The target was a RelE/StbE family addiction module toxin from Bacteroides, and the binder was a nanobody of 125 residues. All structures and binding outcomes were computed, and none was measured experimentally.

Target sequence: MAKQVIWSLVAKKQLKEAFQILKLKNGNNEVGEVLYVQLQNILHRISMNPFIGQTTEVENIRYIIPHPGYTLFYRHSLKKIEVVVLWDNRLKMGELKVIPKKE

Starting nanobody sequence: QVQLVESGGGLVQAGGSLRLSCAASGSGFLFIPMGWYRQAPGKQRELVAAINIPGITNYADSVKGRFTISRGNAKNTVYLQMNSLSVEDTAVYYCAAIIFNVPDDPSDYKFALYWGQGTQVTVSS

Backbone model:
Amino acid sequence: MAKQVIWSLVAKKQLKEAFQILKLKNGNNEVGEVLYVQLQNILHRISMNPFIGQTTEVENIRYIIPHPGYTLFYRHSLKKIEVVVLWDNRLKMGELKVIPKKE
Amino acid sequence: QVQLVESGGGLVQAGGSLRLSCAASGSGFLFIPMGWYRQAPGKQRELVAAINIPGITNYADSVKGRFTISRGNAKNTVYLQMNSLSVEDTAVYYCAAIIFNVPDDPSDYKFALYWGQGTQVTVSS
Repeated sequence: MAKQVIWSLVAKKQLKEAFQILKLKNGNNEVGEVLYVQLQNILHRISMNPFIGQTTEVENIRYIIPHPGYTLFYRHSLKKIEVVVLWDNRLKMGELKVIPKKE
Repeated sequence: QVQLVESGGGLVQAGGSLRLSCAASGSGFLFIPMGWYRQAPGKQRELVAAINIPGITNYADSVKGRFTISRGNAKNTVYLQMNSLSVEDTAVYYCAAIIFNVPDDPSDYKFALYWGQGTQVTVSS
């Protein structure tokens, strides 16, 4: 049975940022719309079988790369799939100005 | 609690090689990109090399072709192979990671940049 898919607040923000970046890069919404369809398709497959992604150091969190530019991290449980992070693989470590430093 | 622990620093003659290692630990954290920064005396800390999950790397121009960053099978370990070292490479080298904290309450999800304590690399002429 397909599990319910939900998006974390962090992942929703990253999706919005991904659309904005792709629109600026391409001058229109077409590439962002393709990404969205790719995400919907992969999330449907994950909802049917949560174990298709690669494992991480956190139990029940896996990742998959639906598009070369992005890594999708998700948490799975008995009833649902939570998209926890949509990571832009092109971000350089020094370009993450909005991430607060810890200690 | 996140810890980044560097090793492999030391004294080496010019033209020599060193391999730095960094192990990250912490329950409940994803280590998304990892990398190395360095700080020479009297200079600002600079990015040396970084590697992300799919293995995309970037390097400072000053080390390109001489240094190689790699990531271990466990995504919480990163290495820096440093070849053809010169006096200008003398610095404290810091492991760094962008971590994502995934506690039970999703409203507490956040990214943070973490640093190790550093390892001294000294290149003698």

The site centred on strands bearing the target's Ile61, Tyr63, Phe73, Val84, Val85 and Trp87, together with the helical residues Val10 and Met93. Each variant was compared with the parent sequence, meaning the best design up to that point. Numbering ran sequentially along each chain, without an antibody scheme.

## L30I/P33L/A50K

The L30I/P33L/A50K variant's predicted binding paralleled that of the parent sequence, which was retained. In CDR1, Ile30 kept the target's Val58, Ile61 and Phe73 but lost Thr56, while Leu33 met target Trp87 and Met93 as proline had. In CDR2, Lys50 gave up alanine's packing against Met93, although binder Ala96 gained contact with that methionine. These changes may have offset one another.

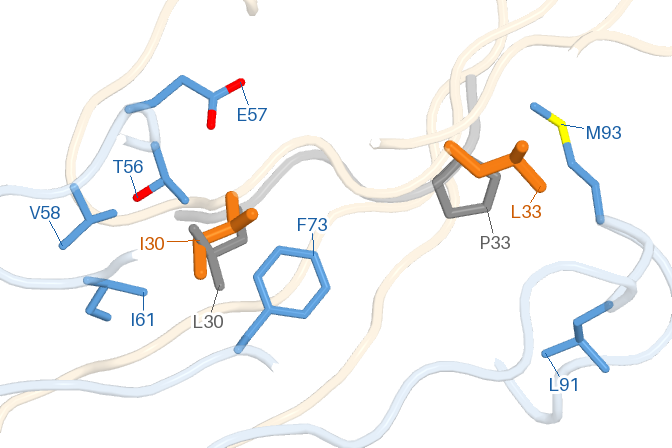
L30I and P33L are shown with target residues including Val58, Phe73 and Met93, with old side chains gray, new ones orange and target residues blue. Only one of the repeated predictions is pictured each time, with dashes for its possible hydrogen bonds; the text counts only contacts that most of the models share.

## P54E

Once P54E was introduced, the predicted interaction weakened greatly, and the variant was set aside. Pro54 in CDR2 had rested against target Asn89. The variant could not be placed reliably, but the loss of proline's rigidity or the added charge may have been responsible.

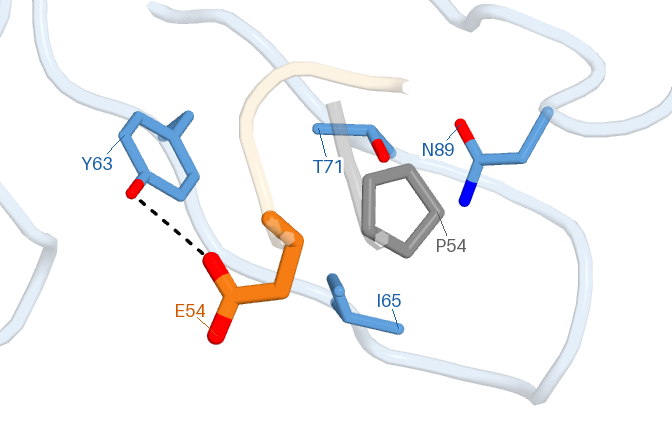
P54E is shown with target Tyr63, Ile65, Thr71 and Asn89.

## A97F

With A97F, the complex was expected to form far less readily, so alanine stayed. Ala97, at the base of CDR3, had only grazed target Met93. No dependable binding geometry emerged; an aromatic ring may have crowded the foot of the loop.

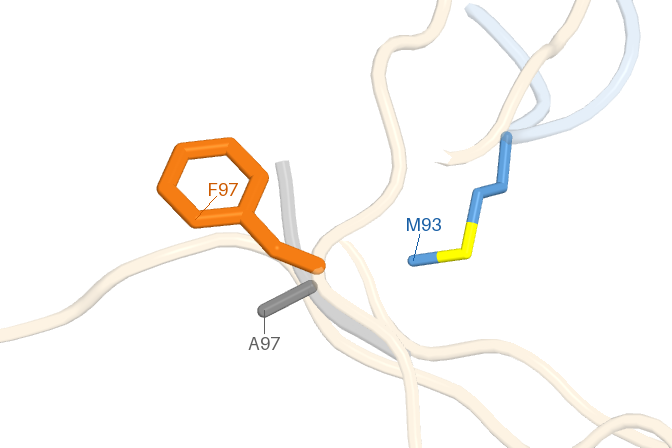
A97F is overlaid on the parent pose beside target Met93.

## P33A/F100V/D108L

The P33A/F100V/D108L variant roughly matched the parent sequence in predicted binding and was not adopted. Binder Ala33 lost target Trp87 and only brushed Met93. Binder Val100 scarcely reached target Val85, whereas phenylalanine had covered Val10, Val84 and Val85. Position 108 made no stable contact in either form. New packing of binder Leu47 and Asn58 against target Met93 and Lys92, respectively, may have compensated.

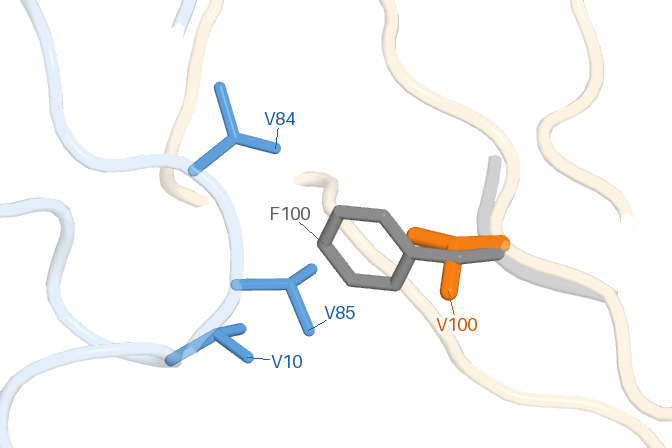
F100V is shown with target Val10, Val84 and Val85.

## F100Y

On introduction of F100Y, the modelled interaction weakened sharply, and phenylalanine was kept. Binder Phe100 had lain against three target valines, whose side chains could offer a hydroxyl no hydrogen bond. Burying that polar group was a plausible cost, although the variant gave no reliable structure to confirm it.

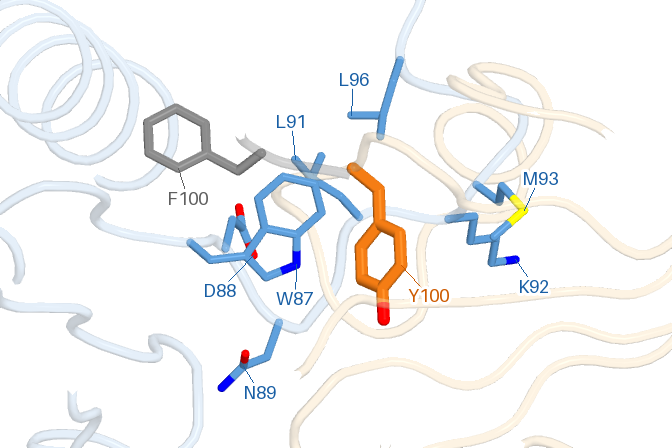
F100Y is overlaid on the parent pose, with target residues including Trp87, Asn89 and Met93.

## L30Q/N58P/Y109W

After L30Q/N58P/Y109W, the complex was predicted to form much less readily, and the variant was dropped. Binder Leu30 had occupied a largely hydrophobic patch, Asn58 had skimmed target Lys92, and binder Tyr109 had hydrogen bonded to target Arg75 and Glu82. Added polarity, a constrained backbone or a larger ring could each have interfered, but the new contacts could not be established.

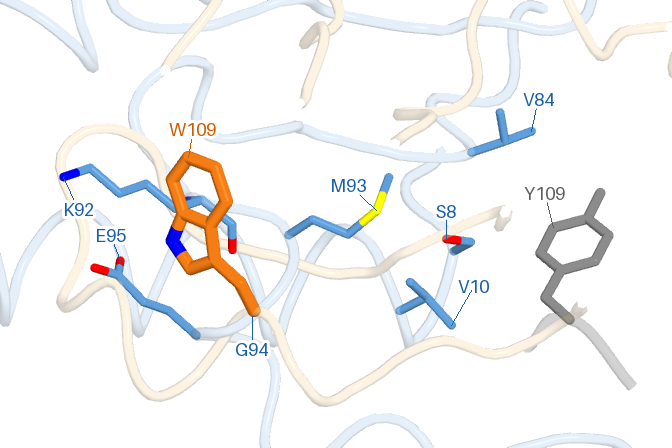
Y109W is overlaid on the parent pose, with target residues including Ser8, Val10 and Val84.

## P33I

The P33I variant outperformed the parent sequence in predicted binding and took its place. Like proline, Ile33 in CDR1 lay against target Trp87 and Met93. Binder Ala96 gained contact with Met93, while binder Pro103 lost its backbone hydrogen bond to target Arg75. Isoleucine may have fitted this nonpolar surface more closely; leucine and alanine had brought no net gain, but only in combination with other replacements.

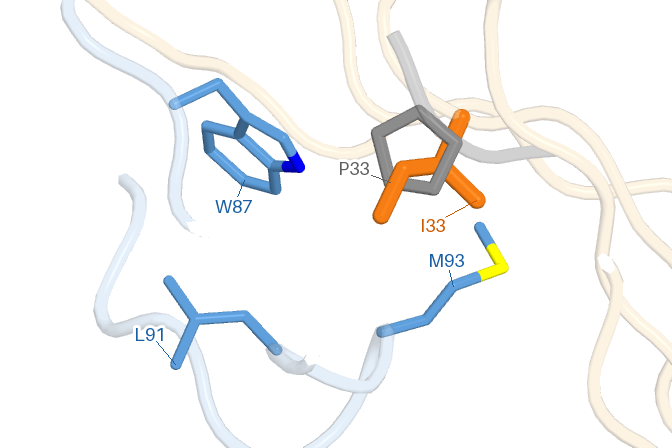
P33I is shown with target Trp87, Leu91 and Met93.

## I53V

Once I53V was introduced, the computed interaction strengthened, and the replacement was carried forward. Valine in CDR2 touched the same target rings as isoleucine, Tyr63 and Phe73, with one carbon fewer. Target Met93 meanwhile exchanged contact with binder Ala96 for framework Leu47. These contacts did not clearly explain the gain.

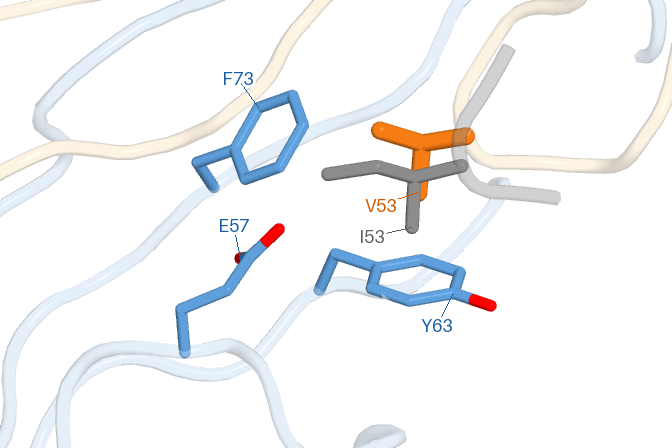
I53V is shown with target Glu57, Tyr63 and Phe73.

## Y109R

With Y109R, the complex was expected to form about as readily, leaving the parent sequence unchanged. Tyr109 in CDR3 had contacted target Ser8, Glu82 and Val84 and hydrogen bonded to Arg75 and Glu82. Arginine instead formed a salt bridge with Glu82, a benefit perhaps cancelled by lost packing and the nearby positive charge of Arg75.

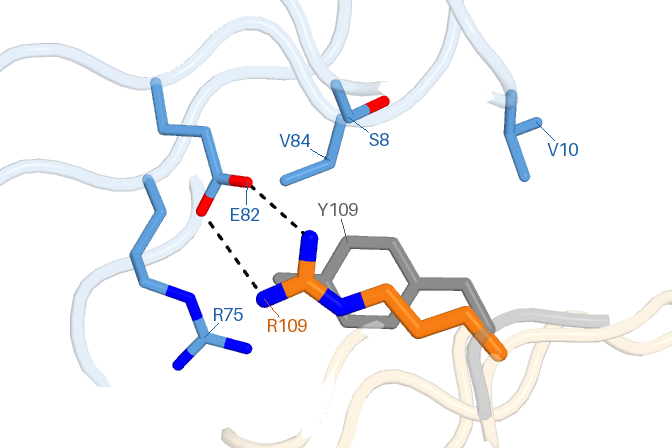
Y109R is shown with target residues including Arg75, Glu82 and Val84.

## A50M

The A50M variant's modelled binding paralleled that of the parent sequence, and alanine remained. The longer CDR2 side chain leaned on target Lys92 instead of Met93. Target Met93 also lost binder Leu47 but gained Leu113, suggesting that packing was redistributed without net benefit.

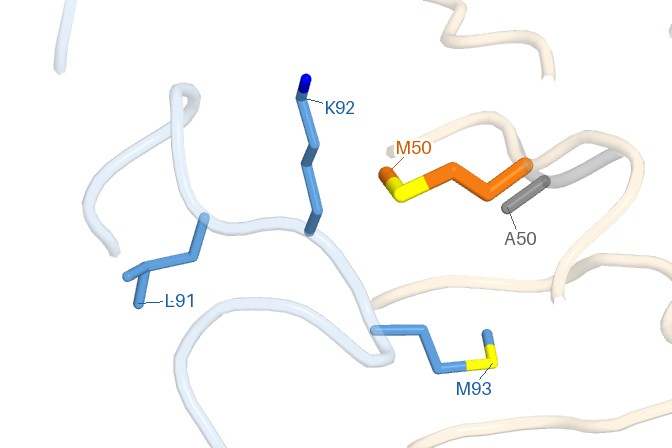
A50M is shown with target Leu91, Lys92 and Met93.

## G28F/L30N/A112S

When G28F/L30N/A112S was introduced, the predicted interaction weakened greatly, and the variant was discarded. Binder Leu30 had engaged target Thr56, Val58, Ile61 and Phe73, whereas the polar Asn30 only grazed Thr56. Binder Phe28 found no steady partner, and Ser112, like alanine, hardly reached target Ile99. Loss of the leucine's packing was the likeliest cause, although it was not tested alone.

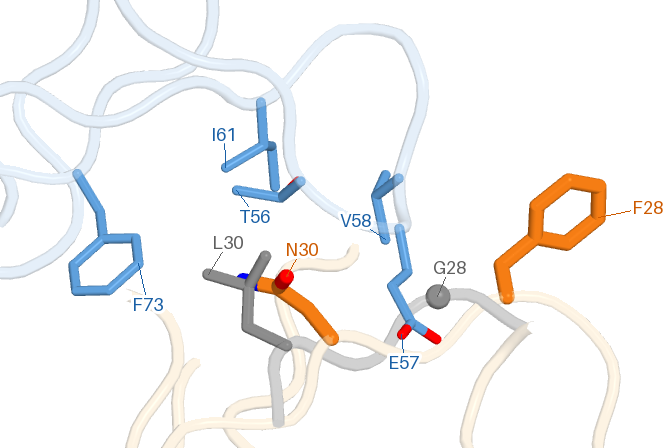
L30N and G28F are shown with target Thr56, Glu57, Val58, Ile61 and Phe73.

## L30K/F31R/V53W

After L30K/F31R/V53W, the complex was predicted to form far less readily, so the parent sequence stood. Charged residues replaced the binder's Leu30, on the hydrophobic patch, and Phe31, against target Glu57. A bulky tryptophan replaced the valine beside target Tyr63 and Phe73. Buried charge and crowding were both plausible, but no trustworthy arrangement emerged to distinguish them.

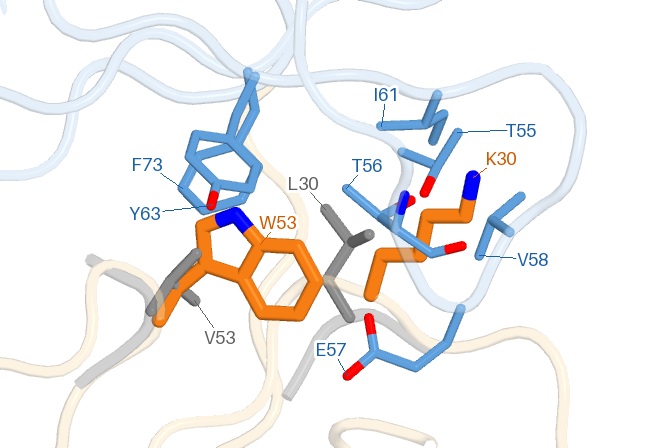
L30K and V53W are overlaid on the parent pose, with target residues including Val58, Ile61, Tyr63 and Phe73.

## I98L

The I98L variant was on a par with the parent sequence in predicted binding and was not retained. Leu98 in CDR3 kept target Leu96 and traded Met93 for Trp87, while binder Leu47 and Ala50 also lost Met93. This hydrophobic region apparently accommodated either isomer.

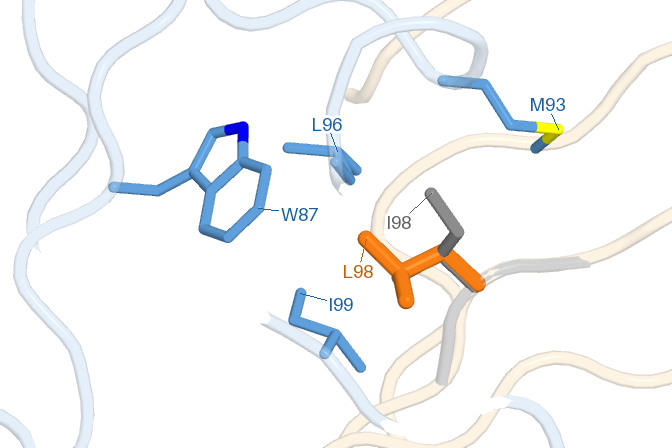
I98L is shown with target Trp87, Met93, Leu96 and Ile99.

## F100Y/V102Q/L113W

Once F100Y/V102Q/L113W was introduced, the modelled interaction weakened, and the variant was set aside. Of the three target valines, binder Tyr100 retained only Val85. Binder Gln102 hydrogen bonded to target Arg75 but lacked valine's packing against Val58 and Ile61, both of which binder Leu30 also lost. The hydrogen bond from binder Asn52 to target Asn89 disappeared too. New contacts, including binder Trp113 against target Met93, seemingly did not cover these losses.

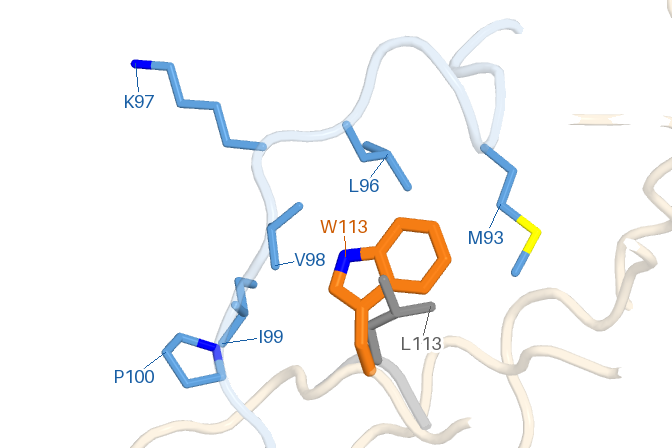
L113W is shown with target residues including Met93, Ile99 and Pro100.

## F111I

With F111I, the complex was expected to form about as readily, and phenylalanine stayed. Ile111 in CDR3 held target Trp87 but lost Val85. Target Trp87 also gained binder Phe100 and lost Ile33, so repacking by neighbours may have absorbed the change.

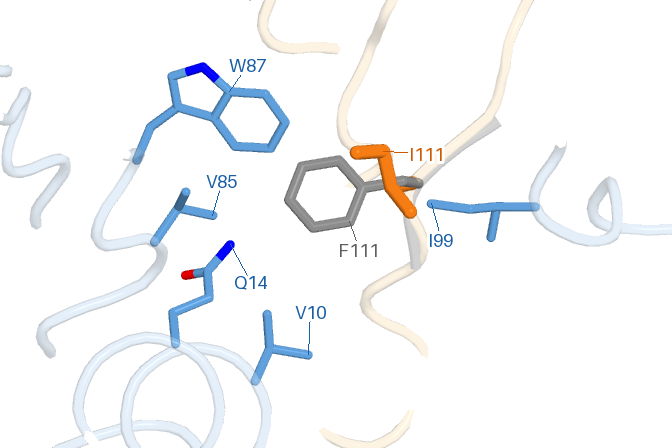
F111I is shown with target residues including Val10, Val85 and Trp87.

## G28E/I99V/Y109D

The G28E/I99V/Y109D variant surpassed the parent sequence in predicted binding and was adopted. Binder Asp109 relinquished tyrosine's hydrogen bonds to target Arg75 and Glu82, instead meeting target Pro100 and forming a salt bridge with Lys102. Binder Glu28, like glycine, only brushed target Val58, and binder position 99 still lacked a stable contact. Elsewhere, the binder gained packing at target Val10, Glu57 and Met93, but lost packing at Val84 and a backbone hydrogen bond to Arg75. The new charge pair plausibly helped, although no replacement was isolated.

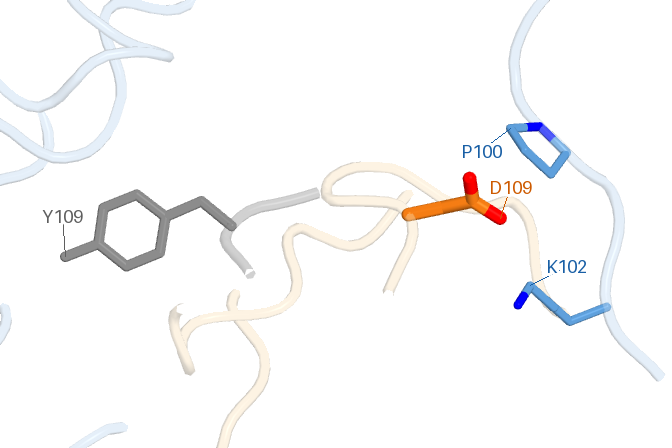
Y109D is shown with target Pro100 and Lys102, with the previous binder laid onto the new pose.

## The resulting interface

The best design carried G28E/P33I/I53V/I99V/Y109D. It ranked far above the starting nanobody in predicted binding, and its interface was modelled with confidence.

Final sequence: QVQLVESGGGLVQAGGSLRLSCAASGSEFLFIIMGWYRQAPGKQRELVAAINVPGITNYADSVKGRFTISRGNAKNTVYLQMNSLSVEDTAVYYCAAIVFNVPDDPSDDKFALYWGQGTQVTVSS

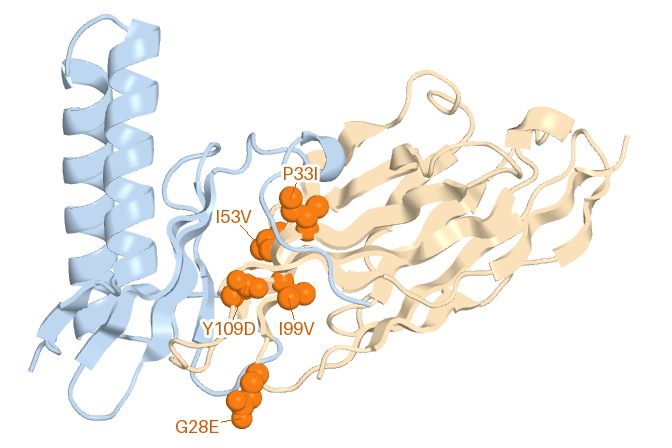
The whole final complex is shown with the target pale blue, the binder pale orange and side chains differing from the start as orange spheres.

Overall, the predictions favored a hydrophobic binder surface: leucine at position 30 against target Val58, Ile61 and Phe73, isoleucine at 33 against Trp87 and Met93, and a compact valine at 53 beside Tyr63. In CDR3, Ile98, Phe100 and Phe111 extended this surface, with leucine tolerated at 98 and isoleucine at 111. Polar contacts complemented it, notably binder Asn52 with the backbone of target Asn89, and an acidic residue at binder position 109 with target Lys102.

The predictions disfavored glutamate in place of binder Pro54, phenylalanine at 97 and tyrosine at 100. Every variant with a polar or charged residue at binder position 30 also fared far worse, although each carried other replacements.